# Designing a minibinder for a DUF3310 protein

The target is a DUF3310 domain-containing protein from the Terrabacteria group.

Target sequence: MTDNINHPEHYESGPYECILLTEKCSFNVGNMIKYVWRHRLKNHPVEDLQKALWYARRAKEDSEAFGPCRRAFRYTSNMDTGTFEWPGTDFKTLLNIKKNFCQTPAEKQFYDALMTENSDKAIEALETLIKEAEQ

Starting binder: GKLSREELKRILKELAKRILELASDLDAFKEFAGIDIDDEDIQKKFQEVFRYLFQAYREVKREYERQ

The predicted pose of the binder on its target:
Amino acid sequence: MTDNINHPEHYESGPYECILLTEKCSFNVGNMIKYVWRHRLKNHPVEDLQKALWYARRAKEDSEAFGPCRRAFRYTSNMDTGTFEWPGTDFKTLLNIKKNFCQTPAEKQFYDALMTENSDKAIEALETLIKEAEQ
Amino acid sequence: GKLSREELKRILKELAKRILELASDLDAFKEFAGIDIDDEDIQKKFQEVFRYLFQAYREVKREYERQ
């Protein structure tokens, strides 16, 4: 249920705001994650997944990390704090929490691929998600 | 203000600890008790608890960074 009448679903159900993941990533990887995260919340899940795949392929072509990026707005150095990834939440911890709420094995496989920054497996999971959503 | 930078850091560590413990408990429910976490109402409640903890963490972190 939404928080109030004037507060649109900001937009997402989930254990935390998606921005906690995407703010740590490049533009392309962040958008890929955003579109996977929200595809079940919108009227056009196939279109969202196709956008995610487009960004994933672009990120891979540009050799971008499928994980935290030094140029990201909220990049955190693992060297600085060393605890539940102070000053914030560790990227892998966020992924592990999110996986508890995935609705399909392919969705879980997508977030699993990000645990190892495996672009090929992330793209494979996306292709599976699209195939499933088209059926 | 009221809370020192060191006290805010301690609170952040405690909130992070709580988040990790909740995640571990959720895994244990599935593994040992066979509890059906796929129930939408139960999932929503766990998501709300996580969301509360993360929101609190972010608010304390903002104060810490302001100082």
């Amino acid at each position: 249920m939404t928080d109030n009448i004037n507060h649109p679903e900001h937009y997402e159900s989930g254990p935390y705001e998606c921005i906690l993941l995407t703010e740590k990533c490049s533009f392309n990887v962040g958008n890929m994650i955003k579109y996977v995260w929200r595809h079940r919340l919108k009227n056009h899940p196939v279109e969202d997944l196709q956008k995610a795949l487009w960004y994933a392929r672009r990120a891979k072509e540009d050799s971008e990390a499928f994980g935290p990026c030094r140029r990201a707005f909220r990049y955190t150095s693992n060297m600085d704090t060393g605890t539940f990834e102070w000053p914030g939440t560790d990227f892998k911890t966020l992924l592990n929490i999110k996986k508890n709420f995935c609705q399909t094995p392919a969705e879980k496989q997508f977030y699993d691929a990000l645990m190892t920054e495996n672009s090929d497996k992330a793209i494979e999971a996306l292709e599976t998600l699209i195939k499933e959503a088209e059926q | 203000g009221k809370l020192s930078r060191e006290e805010l850091k301690r609170i952040l560590k405690e909130l992070a600890k709580r988040i990790l413990e909740l995640a571990s408990d959720l895994d244990a429910f599935k593994e040992f008790a066979g509890i059906d976490i796929d129930d939408e109402d139960i999932q929503k409640k766990f998501q709300e608890v996580f969301r509360y903890l993360f929101q609190a963490y972010r608010e304390v972190k903002r104060e810490y960074e302001r100082q």

All structures and binding effects here are computed predictions, untested by experiment.

## Mutant 1

Problem: What does K9A do in the binder's first helix?

Solution: It is predicted to be tolerated, with little change, and the starting design remains the current lead. Lysine rests against target W86, which alanine only grazes, so that contact seems dispensable here.

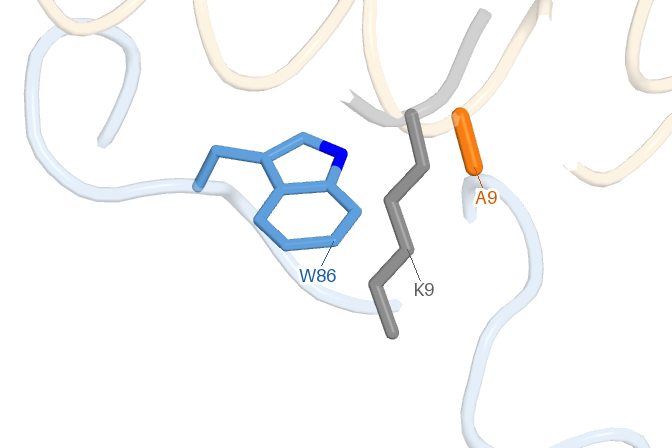
Binder K9A near target W86, with the old side chain gray, the new one orange and target residues blue. The close-ups each come from a single predicted structure, whose polar contacts are dashed; the discussion ignores those that don't recur across predictions.

## Mutant 2

Problem: How does R51N, in the second helix, compare?

Solution: It underperforms badly in silico. Binder R51 hydrogen-bonds to the backbone of target E12 and G14, while its own backbone bonds to P15. The mutant cannot be placed reliably; asparagine may be too short for this loop.

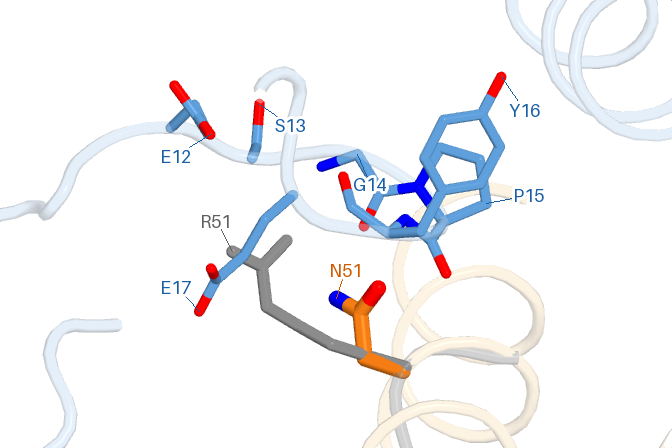
Binder R51N overlaid on the current lead's pose, beside target E12, G14 and P15.

## Mutant 3

Problem: What follows from pairing L20I in the first helix with F54Q in the second?

Solution: Predicted affinity is far lower, and the binding geometry becomes uncertain. Binder L20 only brushes target T93, whereas binder F54 nestles among target Y16, L20, T89, L94 and I97. Polar glutamine probably suits that largely hydrophobic pocket poorly, though neither mutation is tried alone.

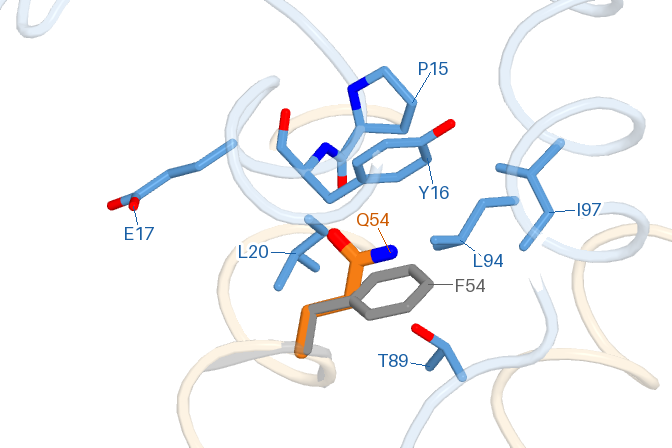
Binder F54Q overlaid on the current lead's pose, among target Y16, L20, L94 and I97.

## Mutant 4

Problem: What happens with K30Y in the first helix and Q43N in the second?

Solution: The pair is predicted to destabilize the complex severely, leaving no dependable pose. Binder K30 skims target N100, and binder Q43 touches target F101 and hydrogen-bonds to Q103. Tyrosine's bulk or asparagine's shorter reach could be responsible.

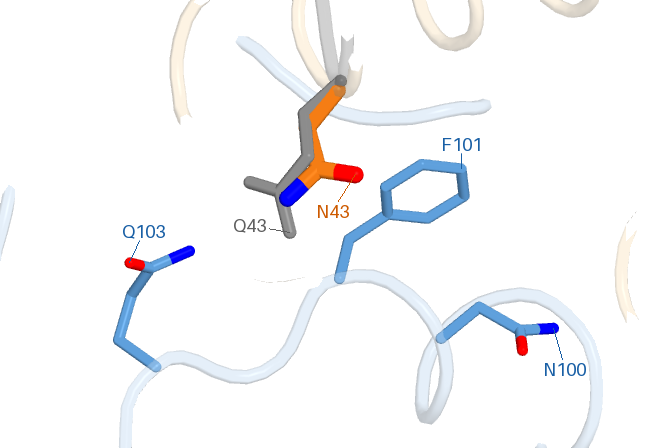
Binder Q43N overlaid on the current lead's pose, near target F101 and Q103.

## Mutant 5

Problem: What is the effect of L8A in the first helix?

Solution: Predicted affinity is essentially unchanged, and the current lead stays. Neither side chain keeps in contact with the target, consistent with a position outside the interface.

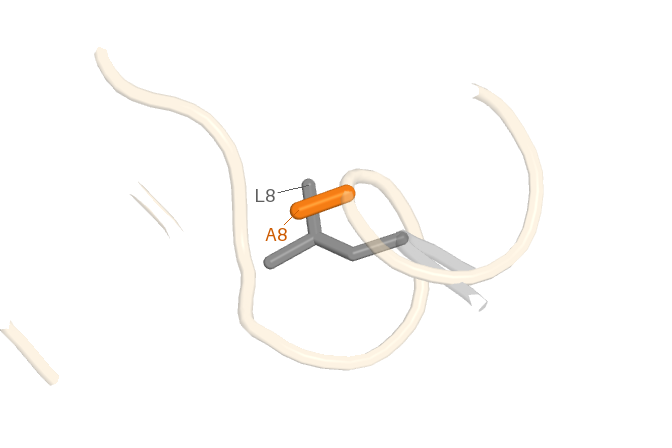
Binder L8A, with no target residue close enough to draw.

## Mutant 6

Problem: How does R51P fare?

Solution: It is computed to be highly unfavorable, and no convincing pose emerges. Proline cannot reproduce arginine's hydrogen bonds to target E12 and G14. It also lacks a backbone NH, so it may distort the helix and disturb the bond to target P15.

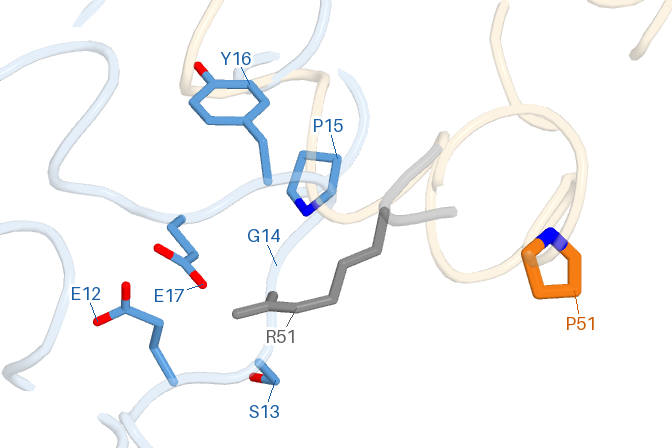
Binder R51P overlaid on the current lead's pose, beside target E12, G14 and P15.

## Mutant 7

Problem: What if A16G, in the first helix, accompanies R51Q?

Solution: The combination is predicted to be tolerated, without displacing the current lead. Binder position 16 gains slight contact with target P87 and G88. Q51 loses the bond to target E12 but keeps those to G14 and P15 and leans against P15, perhaps enough in this setting. Binder Q47 loses its bond to target G14.

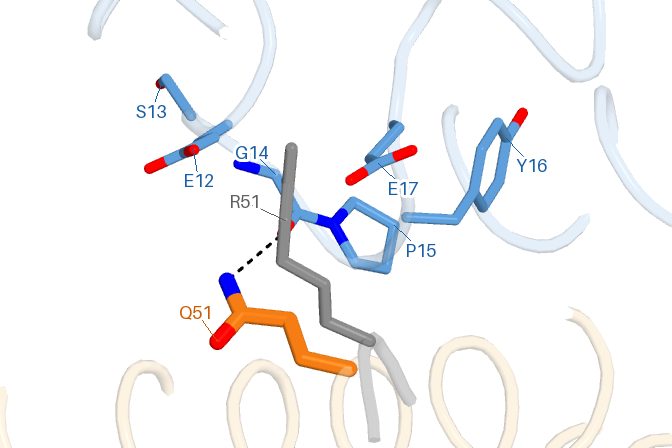
Binder R51Q beside target E12, G14 and P15.

## Mutant 8

Problem: What does Y64R do near the end of the second helix?

Solution: It is predicted to be very damaging. Binder Y64 has no persistent target contact, yet the arginine mutant cannot be positioned with confidence. The contacts do not explain this result.

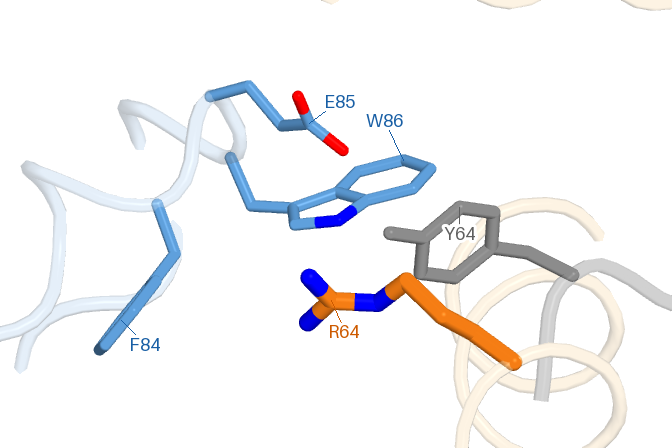
Binder Y64R near target F84, E85 and W86.

## Mutant 9

Problem: How does K61V, in the second helix, compare?

Solution: It is computed to be neutral and is not kept. Neither lysine nor valine engages the target consistently. Binder R58 gains a salt bridge to target E23, without evident benefit.

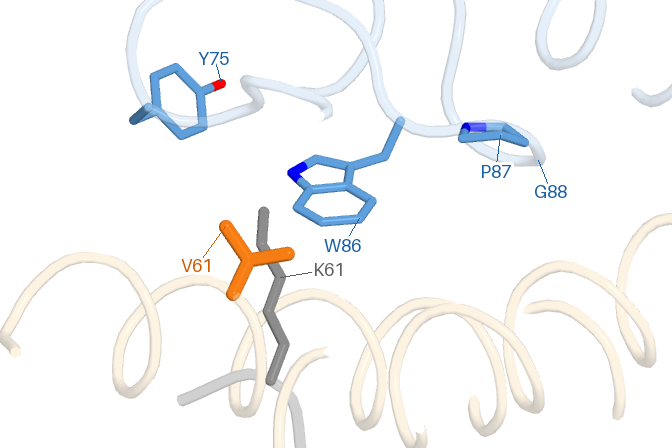
Binder K61V near target Y75, W86 and P87.

## Mutant 10

Problem: What do L8M and I19K do together in the first helix?

Solution: Predicted affinity is much lower, with the pose left unresolved. Binder L8 lies off the interface, and binder I19 lightly touches target I97. Putting a charge in that hydrophobic setting is a plausible cause, but methionine may contribute.

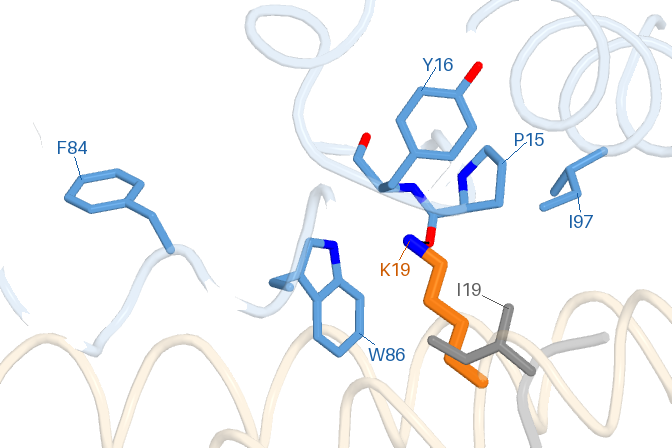
Binder I19K near target P15, W86 and I97.

## Mutant 11

Problem: What follows from F50I in the second helix?

Solution: The mutant underperforms by a wide margin in silico. Binder F50 fits against target P15, I97 and F101, whereas isoleucine yields no trustworthy arrangement. Both are hydrophobic, so branching next to the backbone may be the difficulty.

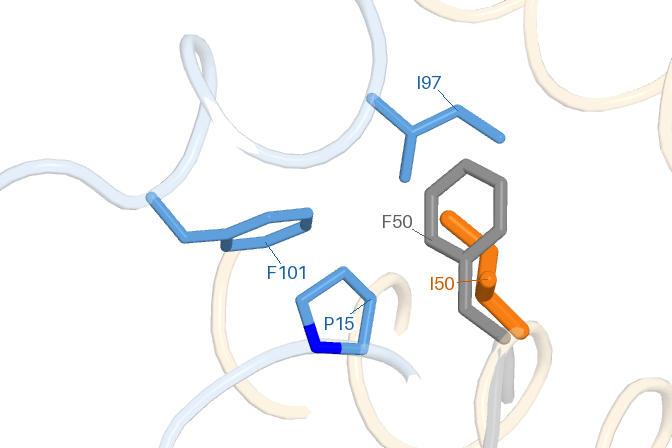
Binder F50I facing target P15, I97 and F101.

## Mutant 12

Problem: How does F50W fare at the same position?

Solution: It is computed to be unfavorable. Tryptophan still meets target P15, I97 and F101, but the binder shifts, perhaps to accommodate the larger ring. Binder L26 leaves target N100, and binder Q43 and F46 leave F101. New contacts from binder L20, D27 and Q47, to target D90, N96 and N100 respectively, apparently cannot compensate.

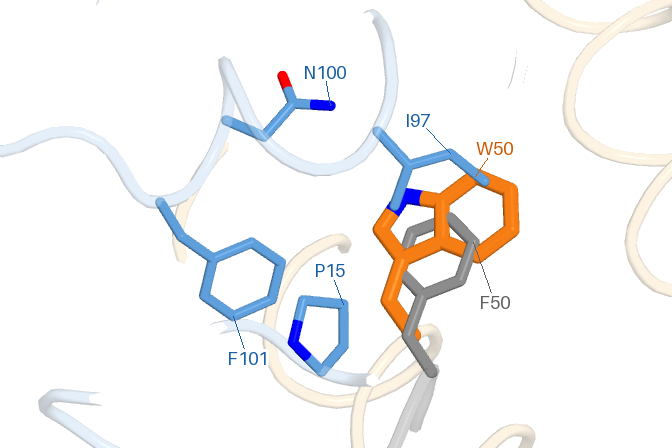
Binder F50W facing target P15, I97, N100 and F101.

## Mutant 13

Problem: What is the effect of Y57F in the second helix?

Solution: It outperforms the current lead in silico and replaces it. Tyrosine only grazes target W86 and T89, while phenylalanine settles against both, suggesting that the hydroxyl hinders close packing. Binder K61 also reaches target W86. The gain comes despite binder Q47 and R51 losing hydrogen bonds to target G14 and E12, respectively.

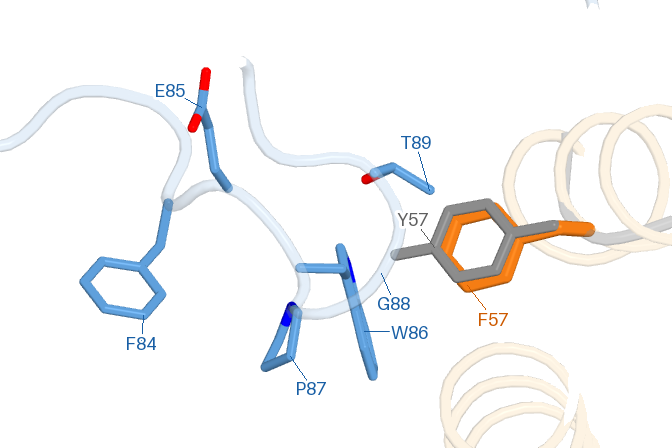
Binder Y57F beside target W86 and T89.

## Mutant 14

Problem: What happens when A16G and K61R are added?

Solution: The pair is predicted to stabilize the complex, and both mutations enter the current lead. Binder G16, like alanine, just brushes target P87 and G88. Position 61 trades contact with target W86 for a salt bridge to E23. Binder K9 now meets W86, while binder I19 leaves target G88. Arginine's charge pairing may help, but the credit cannot be separated from glycine's.

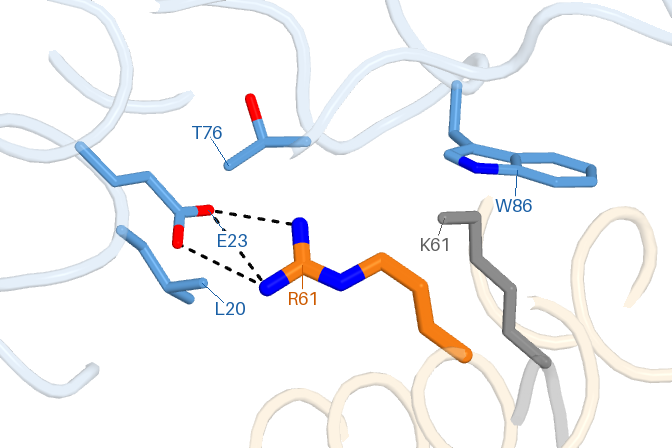
Binder K61R near target L20, E23 and W86.

## Mutant 15

Problem: How does L12F, in the first helix, fare alongside F54L?

Solution: Together they are predicted to be severely damaging, with no reliable pose. Binder L12 lies against target W86, and F54 fills the pocket around target Y16, L94 and I97. Phenylalanine might crowd the first site, or leucine underfill the second.

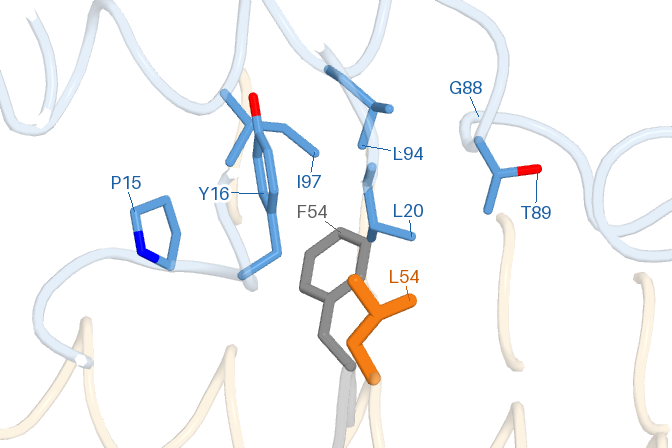
Binder F54L among target Y16, L20, L94 and I97.

## Mutant 16

Problem: What does R61L do?

Solution: Predicted affinity is far lower, and the binder's placement becomes doubtful. Leucine cannot form arginine's salt bridge to target E23. Valine is tolerated here in the starting design, where position 61 has no such bridge, so the dependence may be particular to the current lead.

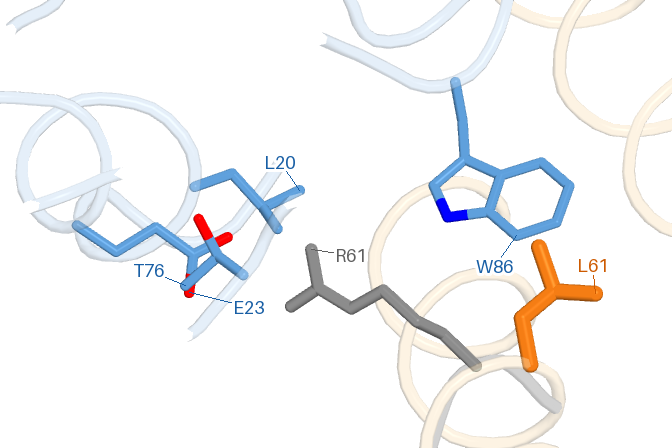
Binder R61L overlaid on the current lead's pose, near target E23 and W86.

## Mutant 17

Problem: How does R51Q alone affect the current lead?

Solution: It is predicted to destabilize the complex greatly. Binder R51 bonds to target G14 and P15, while the mutant finds no credible pose. Mutant 7 also has G16 and Q51 but lacks F57 and R61, so context appears to matter, for reasons the contacts leave unclear.

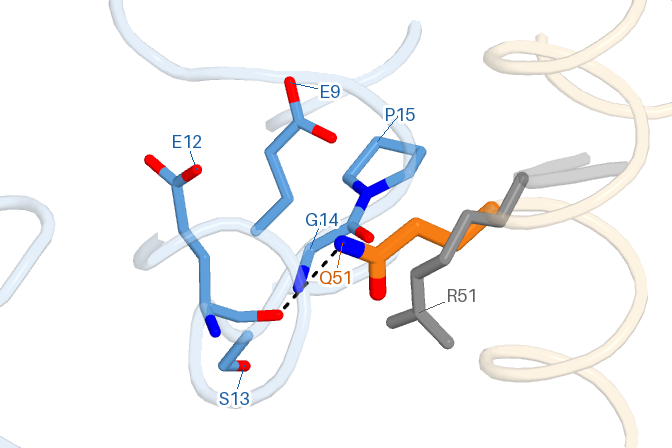
Binder R51Q beside target E12, G14 and P15.

## Mutant 18

Problem: How does F50L compare?

Solution: It is predicted to be tolerated, with no clear gain, and F50 stays. Leucine keeps the contacts with target P15, I97 and F101. Binder D27 replaces K30 in bonding to target N100, binder I19 regains target G88, and binder F46 leaves target F101. Given isoleucine's and tryptophan's results, shape and size seem more important than aromaticity.

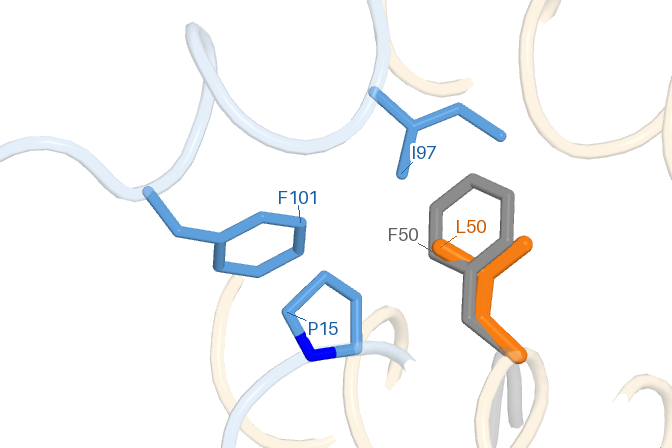
Binder F50L facing target P15, I97 and F101.

## Mutant 19

Problem: What follows from Q47M in the second helix?

Solution: It is predicted to be advantageous and joins the current lead. Methionine retains contact with target G14 and F101 but drops P15. Binder R5 loses a salt bridge to target D80, and binder Y64 a hydrogen bond to it. No added contact explains the gain, but glutamine no longer bonds to G14 at this stage, so a nonpolar chain may suit F101 better.

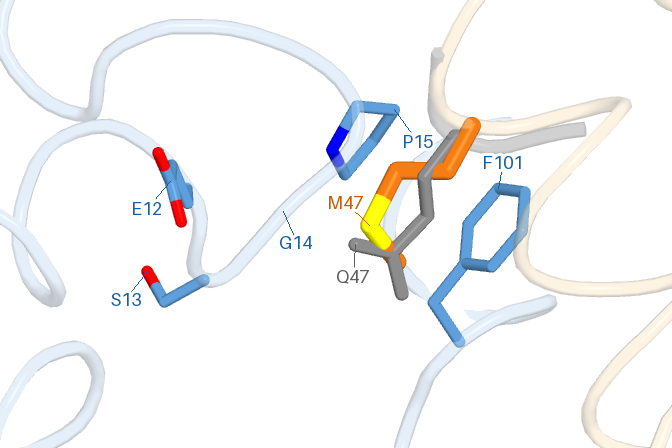
Binder Q47M near target G14, P15 and F101.

## What this target wants from a binder

The best design carries A16G, Q47M, Y57F and K61R. Its predicted affinity is far higher than the starting binder's, and its interface is modeled confidently.

Final binder: GKLSREELKRILKELGKRILELASDLDAFKEFAGIDIDDEDIQKKFMEVFRYLFQAFREVRREYERQ

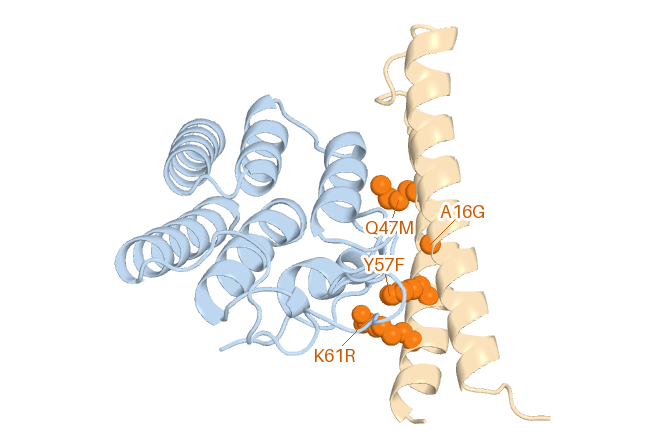
The final complex, with the target pale blue, the binder pale orange and the mutated side chains as orange spheres.

The predictions favor a hydrophobic center on the binder's second helix. Phenylalanine or leucine at position 50 covers target P15, I97 and F101, flanked by binder F46 and M47. Binder F54 fills the pocket of target Y16, L20, T89, L94 and I97, although its replacements are only tried in pairs. Phenylalanine is preferred to tyrosine at position 57, against target W86 and T89. From the first helix, binder L12, A23 and L26 meet target W86, I97 and F101, respectively.

Around this center, the models favor arginine at binder position 51, for the backbone of target E12 and G14, and at 61, for target E23. Binder R58 and E65 add salt bridges to target E17 and R74.

The predictions argue against isoleucine or tryptophan at binder position 50, asparagine or proline at 51, and arginine at 64. Once F57 and R61 are in place, they also disfavor glutamine at 51 and leucine at 61, so a substitution tolerated in one design needs checking again in the next.